The target, a bacterial protein with a tetratricopeptide-like helical domain: MKADDVLEFWFQQCRPWQWFRRRDSFDALVRERFGEAVERALTGDLNHWSCAPSSGLALVLLLDQFPRQIWRGESKAFAGDPQALQLSLEALERGWIAAESQRPRRQFWLMPQLHSEDISVVRAVIPLLERHVDEATANVACRHLAELERFGRYLGRNLALARMSSPEETAFLNAGPGSRSGFASPPQSISPVENAGDGHGPAGAKPHRGVAGAEANGSAR

The starting design, a 64-residue minibinder: SYEEEEKELSEGFWDVDMVEETLIEIIRGVDKSPDKEHAKKVLKVYVKVMKKKGLYTKKMEALL

Predicted structure:
Amino acid sequence: MKADDVLEFWFQQCRPWQWFRRRDSFDALVRERFGEAVERALTGDLNHWSCAPSSGLALVLLLDQFPRQIWRGESKAFAGDPQALQLSLEALERGWIAAESQRPRRQFWLMPQLHSEDISVVRAVIPLLERHVDEATANVACRHLAELERFGRYLGRNLALARMSSPEETAFLNAGPGSRSGFASPPQSISPVENAGDGHGPAGAKPHRGVAGAEANGSAR
Amino acid sequence: SYEEEEKELSEGFWDVDMVEETLIEIIRGVDKSPDKEHAKKVLKVYVKVMKKKGLYTKKMEALL
């Protein structure tokens, strides 16, 4: 697996709705093609990719984006987040994001910061998204910030991380998507896809984003 | 074909935030497309599908 294979897949072969929509067949494709590379990234075996802009961005995708698709609803979806955040902050300091000519690449460089549960990181990324990406992506970060300001964490991760929701968090999670439009993406449906009592497909599920910032991966869901 | 795009877009799970984020990317794709007429038709198909799903908002209309 070469770094360019990751970049070509994500930025050249994928359509925009594949970035944000949740679809089990697409998640299965990501697992099949990149599952081994993601495991190597998580164990540090690909850390030398951080030495250059293109391979560094591919490493960020393996640590931030692809785990959210491969282990949707599981804690392992977030296992790469500390490393991806560090890579993003270092790329910013090195000027790699400002030097990147392609807006989608600048966007995915910054997604680990948008995905952070550290309120100071998310607050600081908003002007960076305005400068390097666009106002719409910065507005997504504003919804993340609002959730962190109210709850101190992204509620959509509670089930996957085995975190007990407070009564206020439970009430928020049970509200419909429209009721939460000023906040980060709603949580995934907790109904197992094949829960006979429910009859739903996997989705009912919702968010998201490892936030909530699953906007980058189209469905951290 | 546009009918194939409509079927593809109808599949999977969508929420309002996913619809909006994708809409922004499709709109920007129109500006940079070597075939702007095709890109505009894809945008129209996208909006049609998301209206049918009940996931298209007034905020999104303002983006057009």

The site centered on a hydrophobic patch formed by the target's Pro16, Trp17 and Phe20. Beside it ran a basic loop, Arg21 to Arg23, while Arg103, Asp134 and Arg143 added further charges. The binder met this surface mainly with its second helix, the preceding loop and part of its first helix. All structures and binding effects described here were computed, and none was tested experimentally.

## Candidate 1: E21S

Glu21, in the binder's second helix, lay against the target's Phe20 and formed a salt bridge with Arg209. Serine here came out far ahead of the start in the prediction, and E21S was kept.

Ser21 hydrogen-bonded to the target's Gln107, Asp134 and Thr137. The binder also shifted, pairing its Asp15 backbone with that of target Phe20 and bringing its Glu20 against Ala136. A neutral polar side chain probably suited the space beside acidic Asp134 better than a long, negative one.

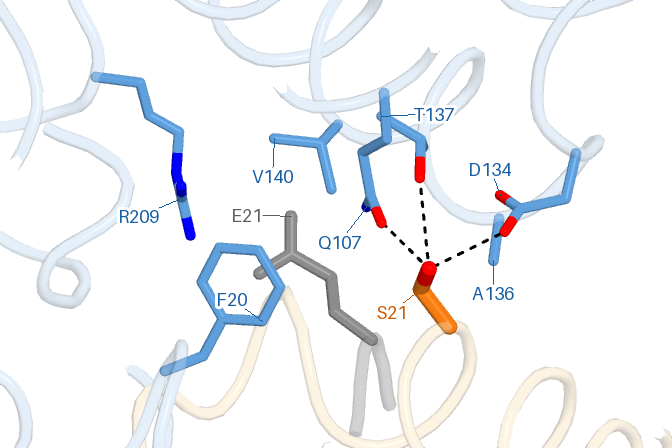
E21S, with the old side chain in gray, the new one in orange and target residues, including Gln107, Asp134 and Thr137, in blue. These views use one predicted model apiece and draw its polar contacts as dashes; only those that persist from model to model count as bonds in the text.

## Candidate 2: V16N+I26W

In the same helix, Val16 had no consistent target contact, while Ile26 rested on the target's Pro16 and Trp17. The double substitution badly underperformed the best design so far in silico and was dropped.

No reliable binding arrangement emerged. Tryptophan may have been too bulky for the patch, although this candidate alone could not separate the substitutions.

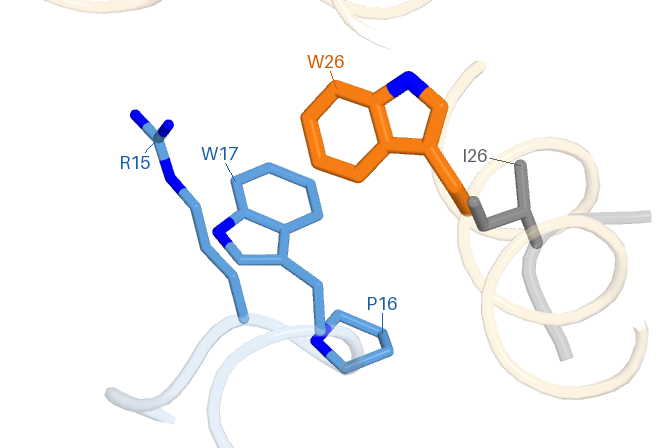
I26W beside the target's Arg15, Pro16 and Trp17.

## Candidate 3: F13E+E25T

The binder's loop residue Phe13 shared a backbone hydrogen bond with target Arg22, and its helical Glu25 now touched Pro16, Trp19 and Pro104. Together, the substitutions were predicted to improve binding, and both were carried forward.

Glu13 preserved the backbone bond and also leaned on the target's Arg22 and Gln188, while Thr25 stayed against Pro16 and Trp19. An acid near the basic loop could have helped, as could removing a charge from the hydrophobic patch, but neither was tried alone.

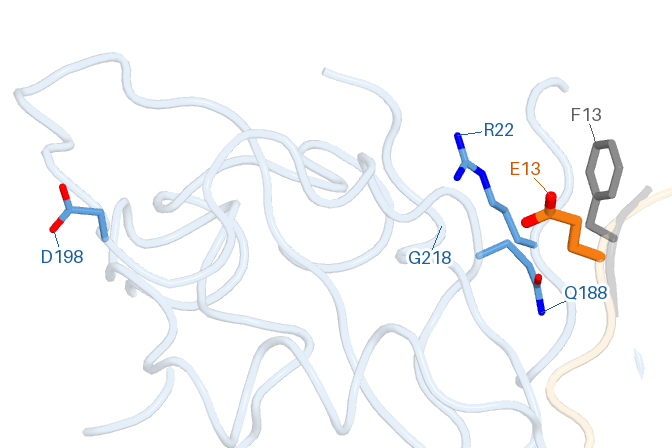
F13E with the target's Arg22 and Gln188.

## Candidate 4: W14Y

Trp14, also in the binder's loop, sat against the target's Trp17 and Arg21. With tyrosine, the design was predicted to bind more tightly, so W14Y joined E21S+F13E+E25T in the best design so far.

Tyr14 touched the same residues. The smaller ring may have fitted more comfortably, but the contacts did not explain the gain.

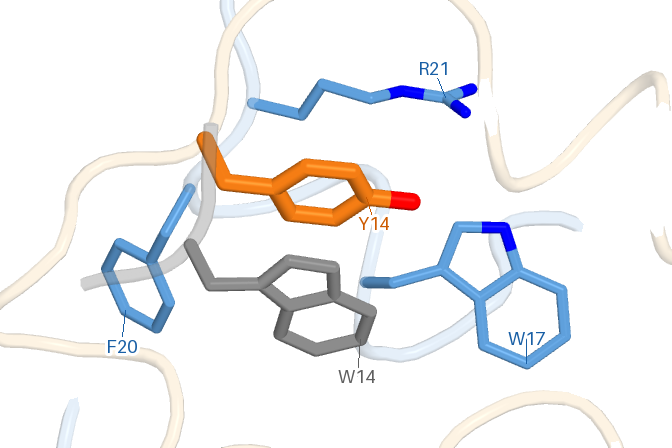
W14Y among the target's Trp17, Phe20 and Arg21.

## Candidate 5: R28E

Arg28, in the binder's second helix, lay against target Arg103, placing like charges close together. Reversing its charge left predicted binding about the same, and arginine stayed.

Glu28 did form a salt bridge with Arg103. Such pairs often gain little over interacting with water, which may have been the case here.

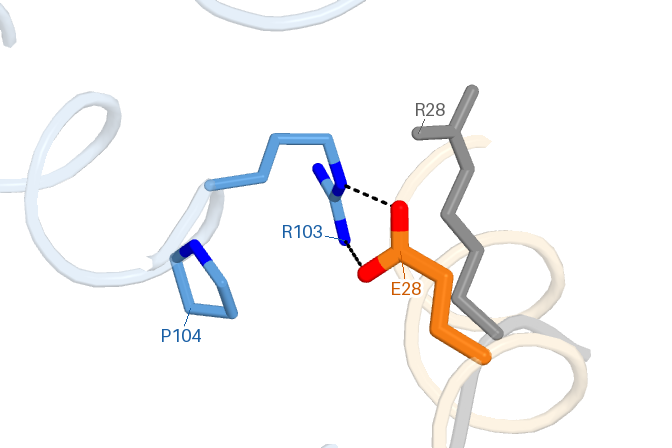
R28E next to the target's Arg103 and Pro104.

## Candidate 6: L9W

Leu9, in the binder's first helix, contacted target Trp17. The tryptophan variant came out behind in the prediction and was set aside.

Trp9 still reached Trp17, but the binder moved. Its Glu8 lost a hydrogen bond to Trp17, its Glu11 a salt bridge to Arg23, and its Glu20 the contact with Ala136. Making room for the large ring apparently cost interactions elsewhere.

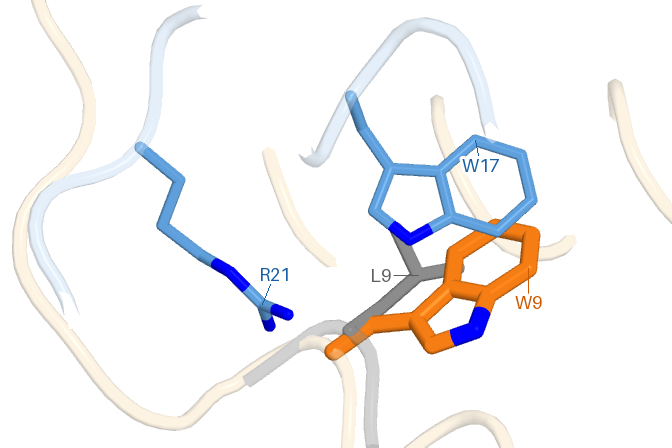
L9W near the target's Trp17 and Arg21, with the old binder superimposed on the new pose.

## Candidate 7: S21N

The binder's Ser21 was hydrogen-bonded to the target's Gln107, Asp134 and Thr137. Asparagine performed about equally in silico, so serine was retained.

Asn21 bonded to the same partners, although binder Thr25 lost touch with Trp19. Either compact, neutral polar residue seemed able to serve this site.

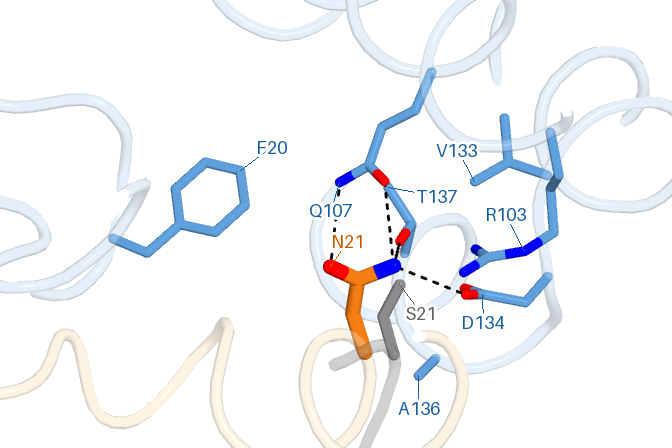
S21N facing the target's Gln107, Asp134 and Thr137.

## Candidate 8: D17M

Asp17, early in the binder's second helix, touched target Val140 and formed a salt bridge with Arg143. Methionine was predicted to destabilize the complex severely and was rejected.

The variant could not be placed on the target with confidence. Losing the charge pair was a plausible cause, though the longer hydrophobic side chain may also have been hard to accommodate.

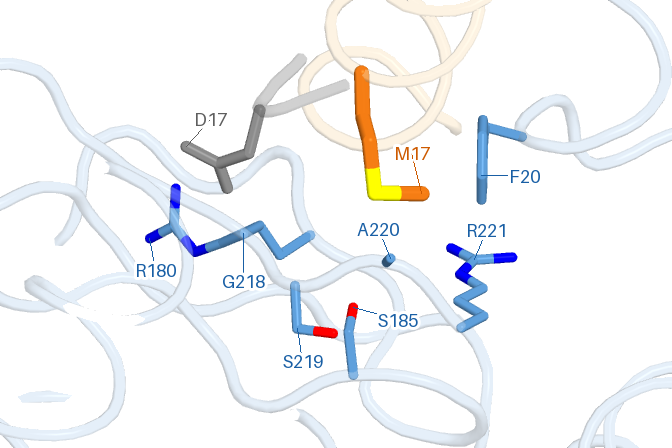
D17M overlaid on the earlier design's pose, with target residues including Phe20, Ser185 and Ser219.

## Candidate 9: S21N+R28E

This candidate replaced both Ser21, bonded to the target's Gln107, Asp134 and Thr137, and Arg28, adjacent to target Arg103. It finished roughly level with the best design so far in the prediction and was not adopted.

Asn21 maintained the hydrogen bonds and Glu28 paired with Arg103. In a shifted pose, binder Glu13 gained a backbone hydrogen bond to Asn217, and binder Met18 reached Val140. The individually neutral substitutions showed no sign of reinforcing each other.

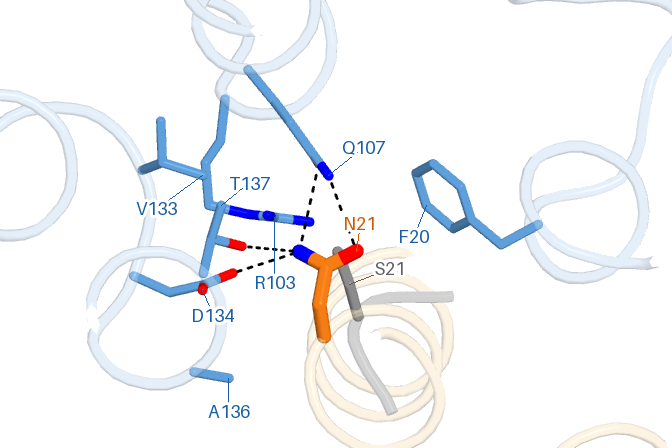
The S21N substitution of this pair, with the target's Arg103, Gln107, Asp134 and Thr137.

## Candidate 10: K59I

Lys59, in the binder's fourth helix, only grazed target Asn139. Isoleucine made no appreciable difference to computed binding, and lysine remained.

Ile59 had no lasting target contact, and binder Glu20 slipped away from Ala136. Position 59 was probably too peripheral to matter much.

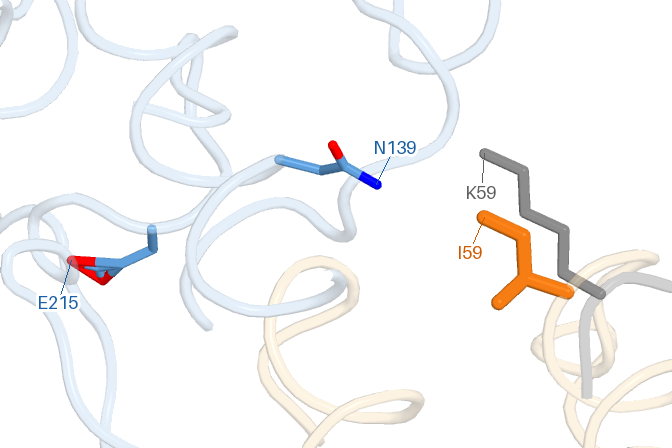
K59I with the target's Asn139 and Glu215.

## Candidate 11: V16N

Binder Val16, which lacked a regular partner on the target, was now replaced by itself. Predicted binding was essentially unchanged, and the substitution was not kept.

Asn16 found no partner either, while binder Met18 picked up Val140. This tolerance pointed to I26W as the likely problem in candidate 2, although the surrounding sequence had changed since then.

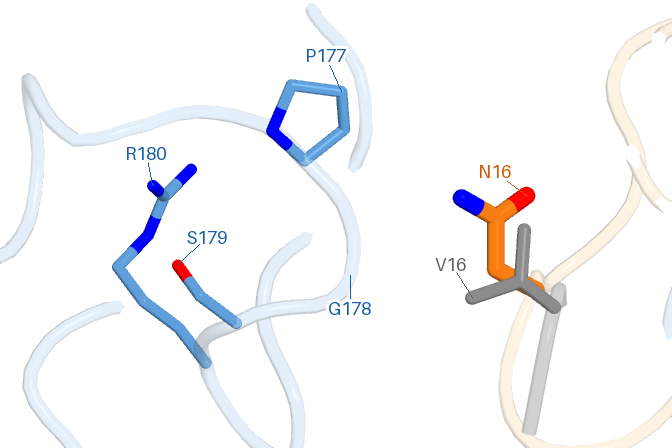
V16N and the target's stretch from Pro177 to Arg180.

## Candidate 12: T22I

Thr22, midway along the binder's second helix, sat on the target's Pro16 and Trp17. The isoleucine variant came out neither ahead nor behind in the prediction, leaving threonine in place.

Ile22 held those contacts and added target Phe20, and binder Met18 again met Val140. Isoleucine is beta-branched like threonine and presumably fitted the same space, with little benefit from the extra contact.

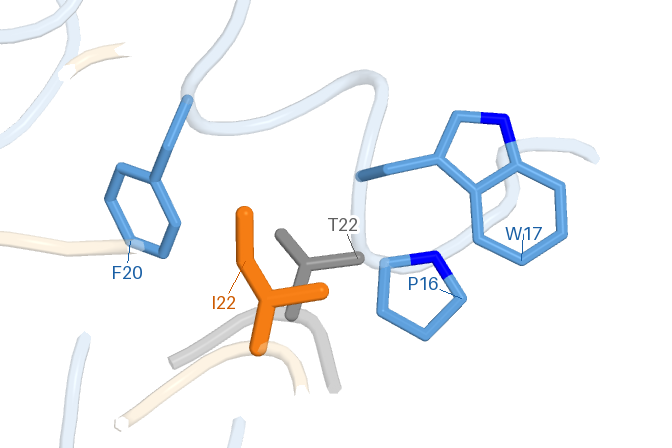
T22I against the target's Pro16, Trp17 and Phe20.

## Candidate 13: T22F

The same Thr22, resting on target Pro16 and Trp17, was changed to phenylalanine. This was predicted to impair binding greatly and was discarded.

Phe22 touched Pro16, Trp17 and Phe20, as isoleucine had, but binder Ile26 lost contact with Pro16. A new hydrogen bond from binder Tyr14 to Arg21 and added packing of binder Asp17 against Arg143 did not compensate. Since isoleucine was tolerated, the ring's size and shape were likelier culprits than its hydrophobicity.

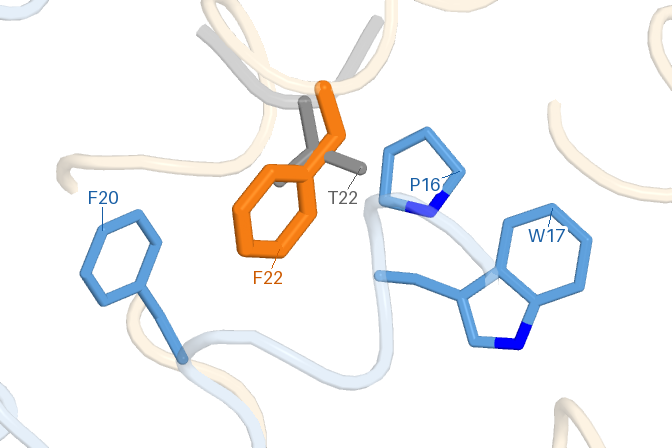
T22F against the target's Pro16, Trp17 and Phe20.

## Candidate 14: V16A

Binder Val16, with no persistent target contact, was shortened to alanine. In silico, the variant roughly matched the best design so far and did not replace it.

Ala16 likewise stayed unengaged, though binder Tyr14 gained a hydrogen bond to Arg21. As with asparagine, the side chain here appeared to contribute little.

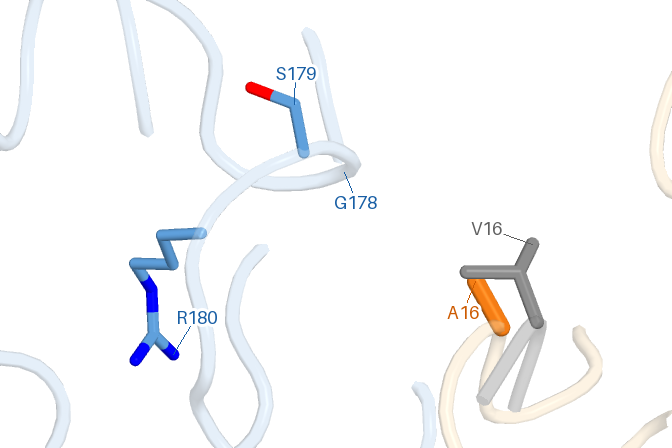
V16A with the target's Gly178, Ser179 and Arg180.

## Candidate 15: M18Y

Met18, in the binder's second helix, leaned on target Phe20. With tyrosine, the design was predicted to bind about as tightly, so methionine stayed.

Tyr18 kept Phe20 and extended to the target's Met111, Val140 and Ala220. There seemed to be room for a ring here, but the contacts did not reveal why the wider coverage brought no gain.

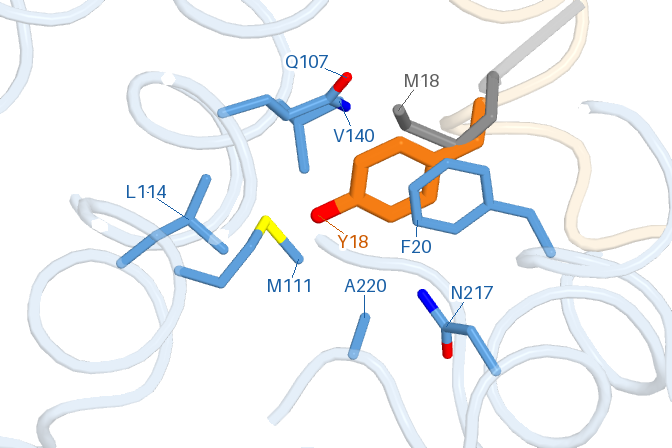
M18Y among the target's Phe20, Met111, Val140 and Ala220.

## What the predictions favored

The best design overall carried F13E+W14Y+E21S+E25T and came out far ahead of the start in the prediction, with a confidently modeled interface.

Its sequence: SYEEEEKELSEGEYDVDMVESTLITIIRGVDKSPDKEHAKKVLKVYVKVMKKKGLYTKKMEALL

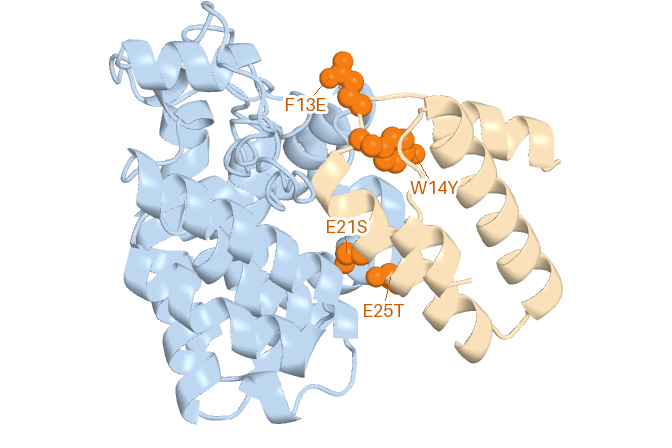
The whole final complex, with the target in pale blue, the binder in pale orange and side chains that differ from the start as orange spheres.

The predictions favored covering the target's Pro16, Trp17 and Phe20 with moderately sized side chains: leucine at binder position 9, methionine or tyrosine at 18, threonine or isoleucine at 22, and isoleucine at 26. Tyrosine was preferred to tryptophan at 14. The clearest gain came from a neutral hydrogen-bonding residue at 21, where serine and asparagine both engaged the target's Gln107, Asp134 and Thr137.

Around that core, the favored design set acids against the target's arginines, with Asp17 at Arg143, and Glu8 and Glu11 at the basic loop. Binder Glu13 and Thr25 were favored as a pair, while the substitutions tried at 16, 28 and 59 mattered little by themselves. The predictions argued against glutamate at 21, methionine in place of Asp17, and large aromatic rings at 9, 22 and probably 26, all of which faced the target's Trp17.